# Designing a minibinder for an Actinomadura barrel protein

The target is an allene oxide cyclase barrel-like domain-containing protein from Actinomadura.

Target sequence: MRSLIAKGAVAASVVAIGGTMAVWTTSAQAGDTGRSRVLDLNVRNDQYAFVDLGAPGASVGDRYVFSDTLSGDADGEDGGSCEIVRVDGAKITTSCVISLRLPRGALTVQALWVRGTGPLTMAVTGGTGDYRDARGELVATDIQTPHEAYRLRVLAG

Starting binder: MILTQEEQKEAFEELEERYPEEIEGWSVVQFMMFYFQFEPENPDATKEELEEAFLELAKEYRDQ

Folding the sequences together gives this model.
Amino acid sequence: MRSLIAKGAVAASVVAIGGTMAVWTTSAQAGDTGRSRVLDLNVRNDQYAFVDLGAPGASVGDRYVFSDTLSGDADGEDGGSCEIVRVDGAKITTSCVISLRLPRGALTVQALWVRGTGPLTMAVTGGTGDYRDARGELVATDIQTPHEAYRLRVLAG
Amino acid sequence: MILTQEEQKEAFEELEERYPEEIEGWSVVQFMMFYFQFEPENPDATKEELEEAFLELAKEYRDQ
């Protein structure tokens, strides 16, 4: 059979000898692996301002800033900005940076984002505290709605 | 149509007054973020068309 289970997925081995119901799994609690942690966070959008540097409407160099309250697997907050770096008709491309403050440390993430698209994957660029030397990704879904969520996967360096 | 940020806030206040149940859970921040996405795609839209589009977005999330 193809080794799809072994292609970097957590190998779920079923040890069923003599009718035992034991299911061996390599999925560990986040703290058990030491290599990655997944945090599922709900995002509440708190504040927003658009900074217009030129003509009305969206133009290169314009930016917006925002702050959010985070809840779920951890409680905290974030703030960030997106700067318009490209305008192709109605297609607006931004460069975004977000700083997160969580109970066990801080994180920074970045991405290039075409406005209105999703889900958005952002690179973890650093951290403090428990997230010192952090790498990984943050995936944002339902962006700018009451259902906005982050799935943050942090890889220990 | 170009709205200032204050005009965007005023439009949201009108939505809250007229359609409080339809936009329950939605904030002025999300409306202003929606405007930012909406306006480049719909430069000739009226304020009423913007409001209708936001109400439709909120309905889509209620119906999920």

All structures and binding effects here are predicted from computer models, not measured.

## Helix 2 and the binder's N-terminal region

Q: Binder Val29, in helix 2, rests against target Asn45, Gln47 and Tyr48. What does Val29Asp do?

A: Computed binding drops sharply, and no reliable bound arrangement emerges. Burying a charge where a hydrophobic side chain sat is probably costly. The starting binder remains the working design, which changes only after a predicted gain.

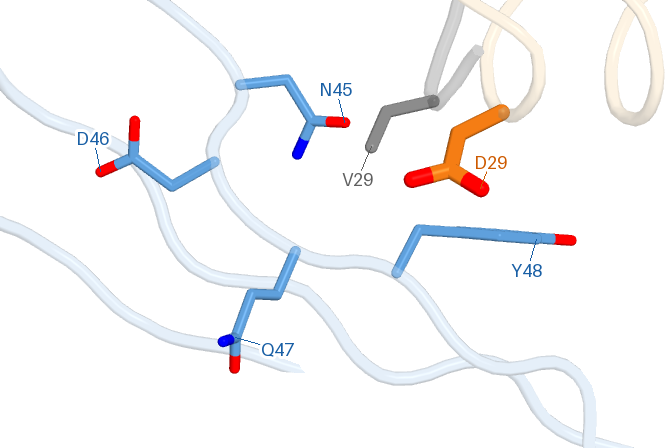
Val29Asp, with the old side chain gray, the new one orange and target Asn45, Asp46, Gln47 and Tyr48 blue. Each close-up shows one of several predicted models, with close polar atoms joined by dashes; the text goes by what most predictions agree on, which may be fewer bonds.

Q: Binder loop residue Ile2 touches target Pro56, loop residue Trp26 meets Thr145 and Pro146, and helical Pro40 meets Ala90 and Ile92. How do Ile2Met, Trp26Ile and Pro40Trp fare together?

A: The design is predicted to bind more weakly. Trp40 reaches target Ala58 and Val87, but Met2 only grazes Gly57 and Ile26 has no lasting contact. Losing the ring at 26 may matter, though this round cannot isolate it.

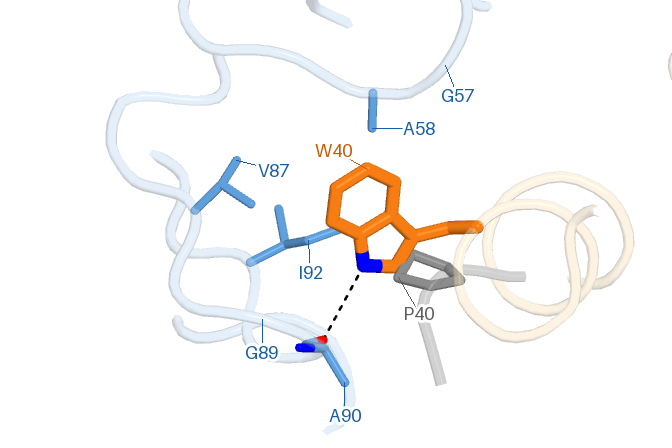
Pro40Trp beside target Ala58, Val87, Ala90 and Ile92.

Q: Phe36, in helix 2, sits among target Phe50, Tyr64, Ile84 and Arg115. What follows from Phe36Trp?

A: A predicted loss. Tryptophan lies against target Tyr48 and Phe50 and leaves Tyr64 and Ile84, suggesting that it is too bulky for the same space.

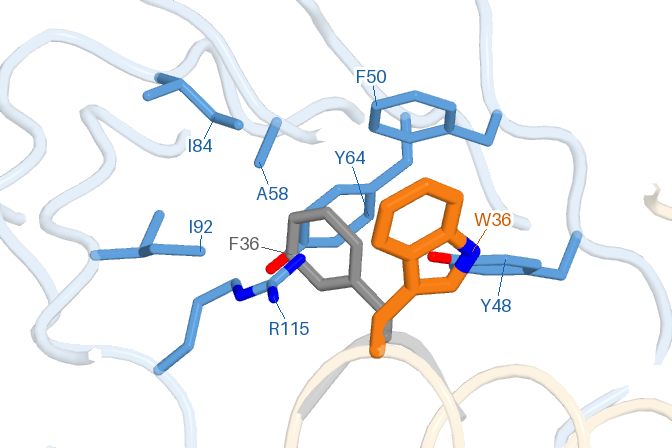
Phe36Trp among target Tyr48, Phe50, Tyr64 and Ile84.

Q: What about Phe36Lys, replacing the same ring?

A: This is expected to be a weaker binder. Lysine meets target Tyr48 and Phe50, the binder shifts, and its Pro40 leaves target Ile92. A charge probably suits this largely hydrophobic patch poorly.

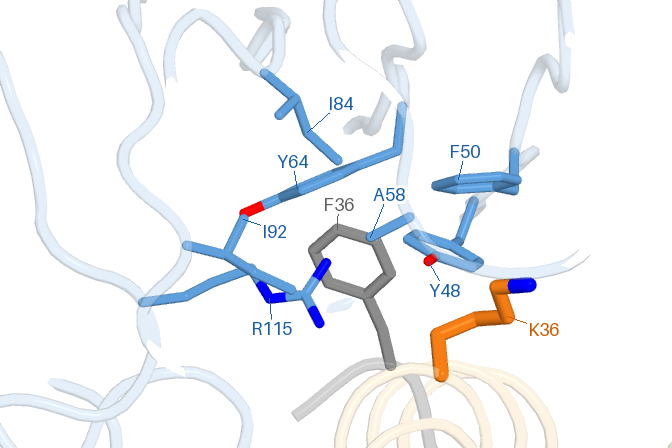
Phe36Lys among target Tyr48, Phe50, Tyr64 and Arg115.

Q: Gln5, in helix 1, hydrogen-bonds to the backbone of target Phe50. What does Gln5Leu do?

A: Computed binding goes down. Leucine's side chain cannot form that bond and finds no consistent contact, which likely explains the loss.

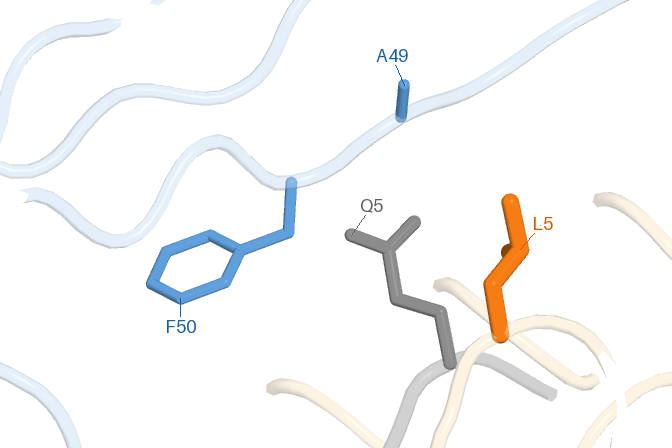
Gln5Leu near target Ala49 and Phe50.

## Around target Arg115 and Gln144

Q: Met33, in helix 2, touches target Tyr48 and Gln144, and its backbone hydrogen-bonds to Arg115. How does Met33Ser fare?

A: It is predicted to bind more tightly and joins the working design. Serine gives up target Tyr48 but keeps the other contacts. A compact residue may fit this spot more easily.

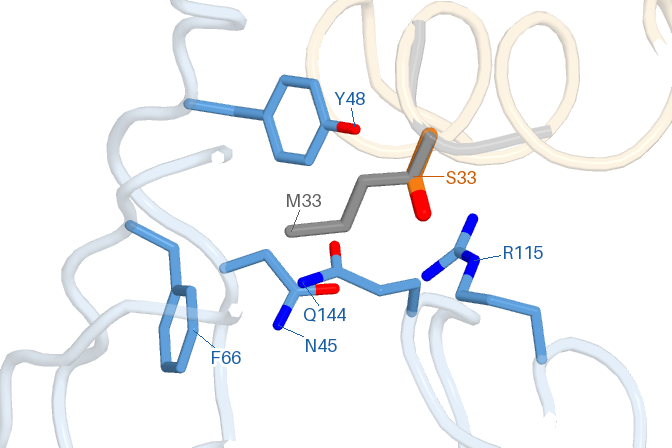
Met33Ser with target Tyr48, Arg115 and Gln144.

Q: With Ser33 now against target Gln144 and Arg115, what does Ser33Lys bring?

A: A large predicted loss. Lysine makes much the same contacts as methionine did, so contacts alone say little. Its length and its positive charge near target Arg115 are plausible causes.

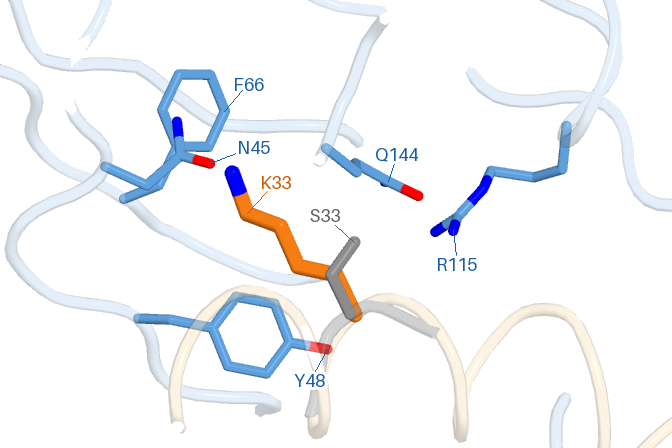
Ser33Lys with target Tyr48, Arg115 and Gln144.

Q: Binder loop residue Gly25 grazes target Pro146. In helix 2, Val29 meets target Asn45, Gln47 and Tyr48, and Glu41 meets Ala90. What do Gly25Ile, Val29Trp and Glu41Ile do together?

A: Computed binding falls. The isoleucines touch target Pro146 and Ala90, and Trp29 reaches Tyr64 and Gln144, but binder Gln30 loses its hydrogen bond to target Asn45. Tryptophan may crowd its neighbour, although any of the mutations could be responsible.

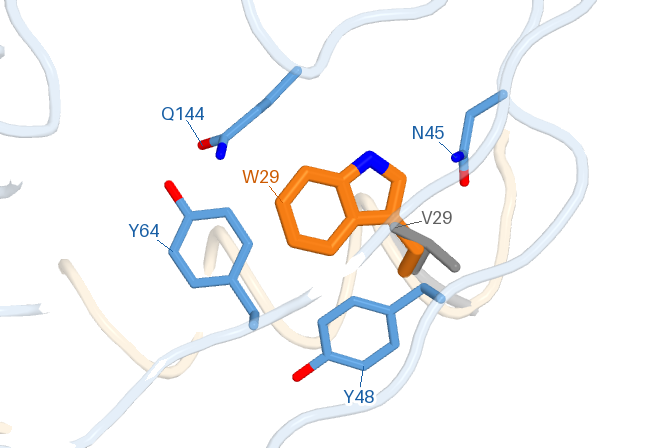
Val29Trp, with the old binder overlaid on the new pose, near target Asn45, Tyr48, Tyr64 and Gln144.

Q: Gln37, in helix 2, just brushes target Arg115 and Gly116. What happens with Gln37Glu?

A: The design is predicted to bind more weakly, despite a new salt bridge to target Arg115. The contacts do not explain this; perhaps the bridge fails to repay the cost of stripping water from the charges.

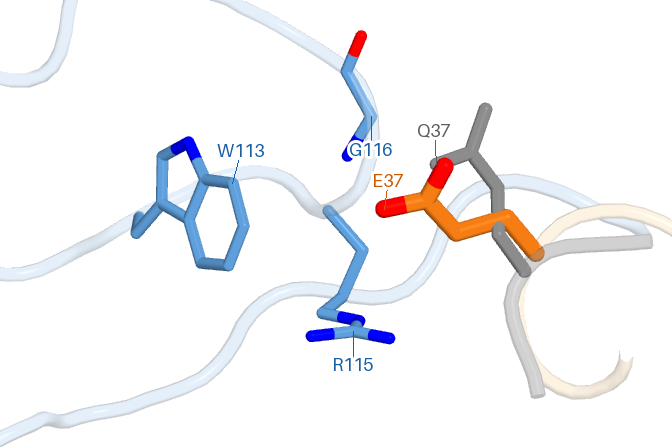
Gln37Glu beside target Trp113, Arg115 and Gly116.

## Along helix 2 toward target Ala90

Q: Binder Ile2 rests on target Pro56. In helix 2, Glu39 grazes target Gly57, and Pro40 meets Ala90 and Ile92. How do Ile2His, Glu39Asp and Pro40Ala fare?

A: Computed binding goes up, and all three are carried forward. His2 keeps target Pro56, Asp39 has no lasting contact, and Ala40 only skims proline's former partners. Binder Gln37 settles against target Arg115, while Phe36 leaves target Tyr64. No single cause stands out.

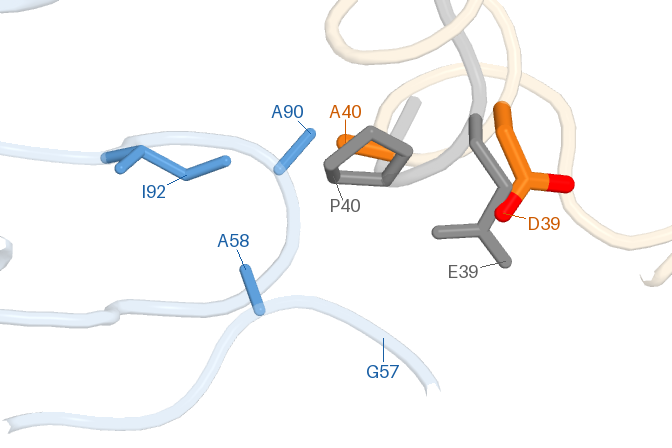
Pro40Ala and Glu39Asp near target Gly57, Ala58, Ala90 and Ile92.

Q: Binder Ser33 hydrogen-bonds to target Arg115 and touches Gln144. What does Ser33Thr do?

A: It gives a predicted loss, even with added contact to target Tyr48. The bond to Arg115 comes from threonine's backbone rather than its side chain, whose branching may sit awkwardly in the helix.

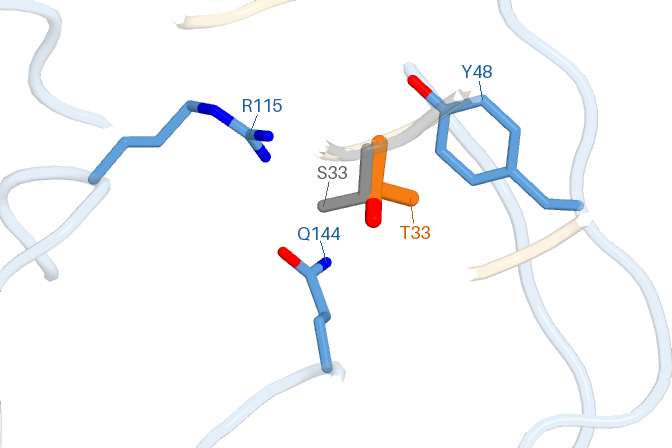
Ser33Thr with target Tyr48, Arg115 and Gln144.

Q: Binder loop residue Ser27 grazes target Asn45, Gln37 rests on Arg115, and Ala40 skims Ala90 and Ile92. What comes of Ser27Pro, Gln37Tyr and Ala40Arg?

A: A much weaker binder is expected, and it cannot be placed on the target with confidence. Added bulk or a stiffened loop could be responsible, but this round cannot separate them.

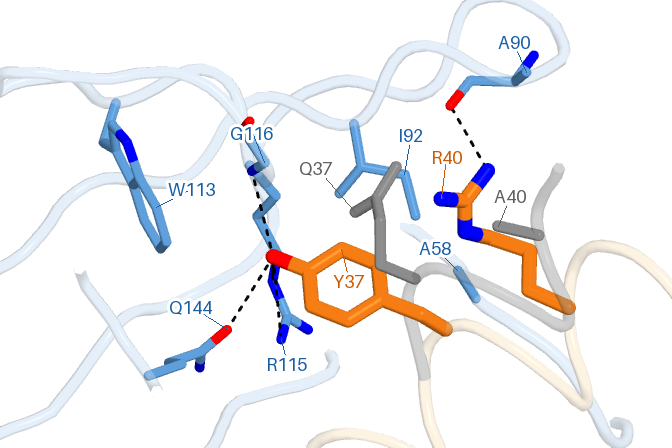
Gln37Tyr and Ala40Arg near target Ala90, Ile92 and Arg115.

## The target's aromatic patch and surrounding loops

Q: Binder Phe36 now touches target Phe50, Ala58, Ile92 and Arg115, while the binder's C-terminal Gln64 has no regular partner. What do Phe36Leu and Gln64Arg do?

A: The pair brings a predicted gain and enters the working design. Leu36 fits against target Phe50, Tyr64 and Arg115, and binder Arg64 forms a salt bridge with target Asp142. Either mutation, or both, may help.

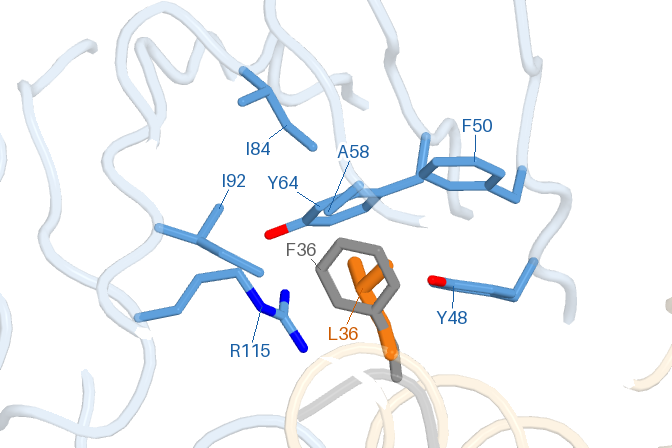
Phe36Leu among target Phe50, Tyr64, Ile92 and Arg115.

Q: Gln30, in helix 2, hydrogen-bonds to target Asn45 and the Thr145 backbone, and lies along Gln144 to Pro146. How does Gln30Leu fare?

A: It is predicted to bind far more weakly. Leucine touches the same residues without those bonds, and binder Tyr61 loses its hold on target Asp142. This polar site appears to need a hydrogen-bonding partner.

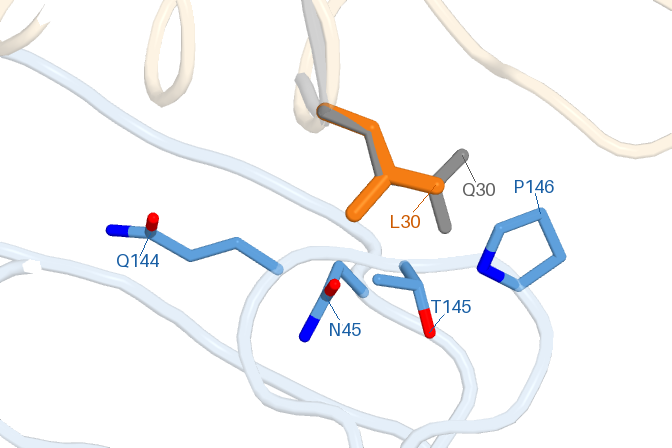
Gln30Leu beside target Asn45, Gln144, Thr145 and Pro146.

Q: Binder loop residue Trp26 covers target Thr145 and Pro146. What follows from Trp26Glu?

A: Computed binding falls steeply. Glutamate keeps only Pro146, and binder Gln30 and Tyr61 lose hydrogen bonds to the same target loop. The broad ring probably both covers the proline and supports neighbouring contacts.

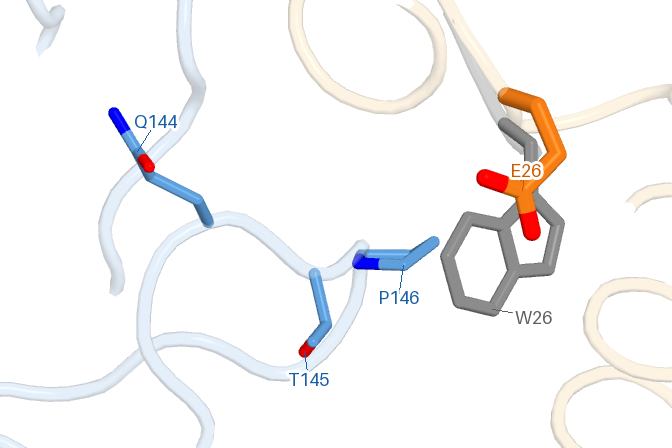
Trp26Glu beside target Gln144, Thr145 and Pro146.

Q: Binder Leu36 lies against target Phe50, Tyr64 and Arg115. What does Leu36Gln do?

A: The predicted loss is large. Glutamine touches target Tyr48 and Phe50 but leaves Tyr64 and Arg115. Since it is similar to leucine in size, its polarity is the likely problem.

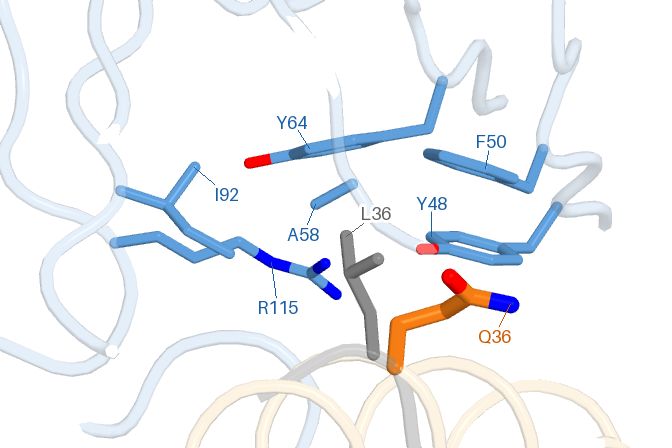
Leu36Gln among target Tyr48, Phe50, Tyr64 and Arg115.

Q: Binder Ala40 now rests on target Ala90 and Ile92. What does Ala40Arg do alone?

A: The result is expected to be a weaker binder. Arginine adds contact with target Val87 and hydrogen bonds to the backbones of Ala58 and Gly89, so the contacts do not account for the loss. Confining a long, charged side chain may cost more than it returns.

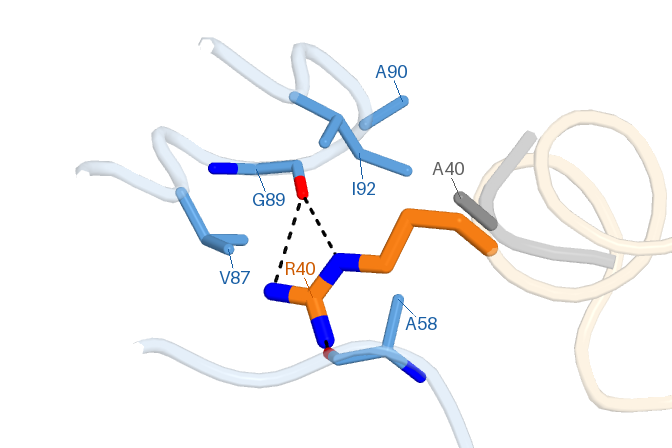
Ala40Arg near target Ala58, Val87, Gly89, Ala90 and Ile92.

Q: Binder Ser33 touches target Gln144 and hydrogen-bonds to Arg115 through both backbone and side chain. What happens with Ser33Pro?

A: Computed binding rises, and the mutation is kept. Proline retains the backbone bond and target Gln144 and adds Tyr48, though binder Gln30 loses its bond to target Thr145. Methionine, lysine and threonine also reach Tyr48, so proline's compact, rigid shape is a likelier reason than that contact alone.

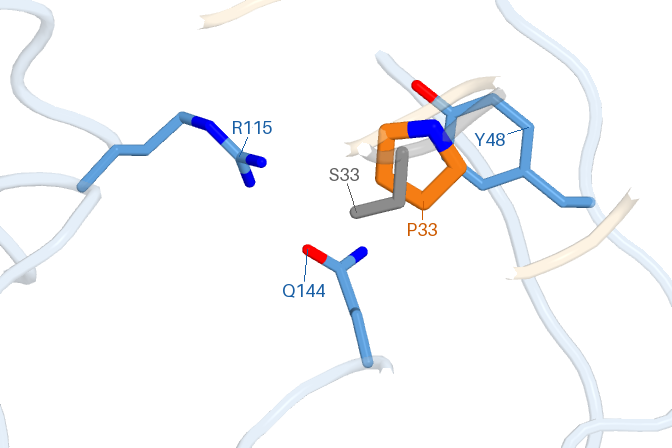
Ser33Pro with target Tyr48, Arg115 and Gln144.

## The whole interface

The best design carries Ile2His, Met33Pro, Phe36Leu, Glu39Asp, Pro40Ala and Gln64Arg. It is predicted to bind far more tightly than the start, with a confidently modelled interface.

Final binder: MHLTQEEQKEAFEELEERYPEEIEGWSVVQFMPFYLQFDAENPDATKEELEEAFLELAKEYRDR

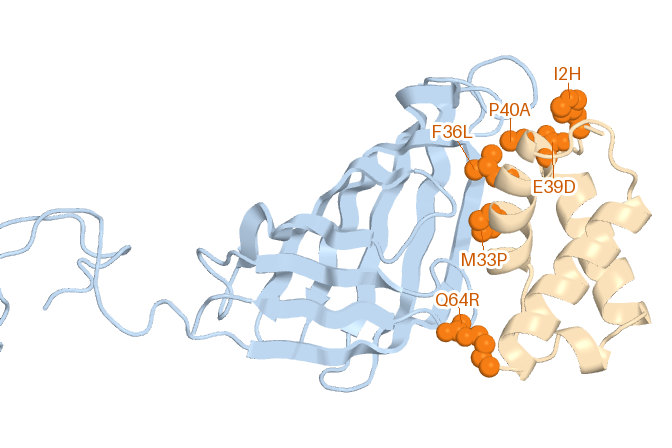
The final complex, with the target pale blue, the binder pale orange and side chains that differ from the start as orange spheres.

The predictions favor an interface carried by binder helix 2 and the preceding loop. They prefer hydrophobic side chains at three positions: tryptophan at 26 over target Pro146, valine at 29 against Tyr48, and a moderately sized residue such as leucine at 36 against Phe50 and Tyr64. Hydrogen-bonding glutamines suit binder position 30, facing target Asn45, and position 5, facing the Phe50 backbone.

Binder position 33 does best with proline, followed by serine. Alanine at 40 and arginine at 64, opposite target Asp142, accompany predicted gains, though neither is introduced alone.

The predictions disfavor the charges tried at binder positions 26, 29, 33, 36, 37 and 40, as well as tryptophan or glutamine at 36, threonine at 33, and leucine at 5 or 30. Side chains that match the local shape and polarity tend to fare better than those that simply add contacts.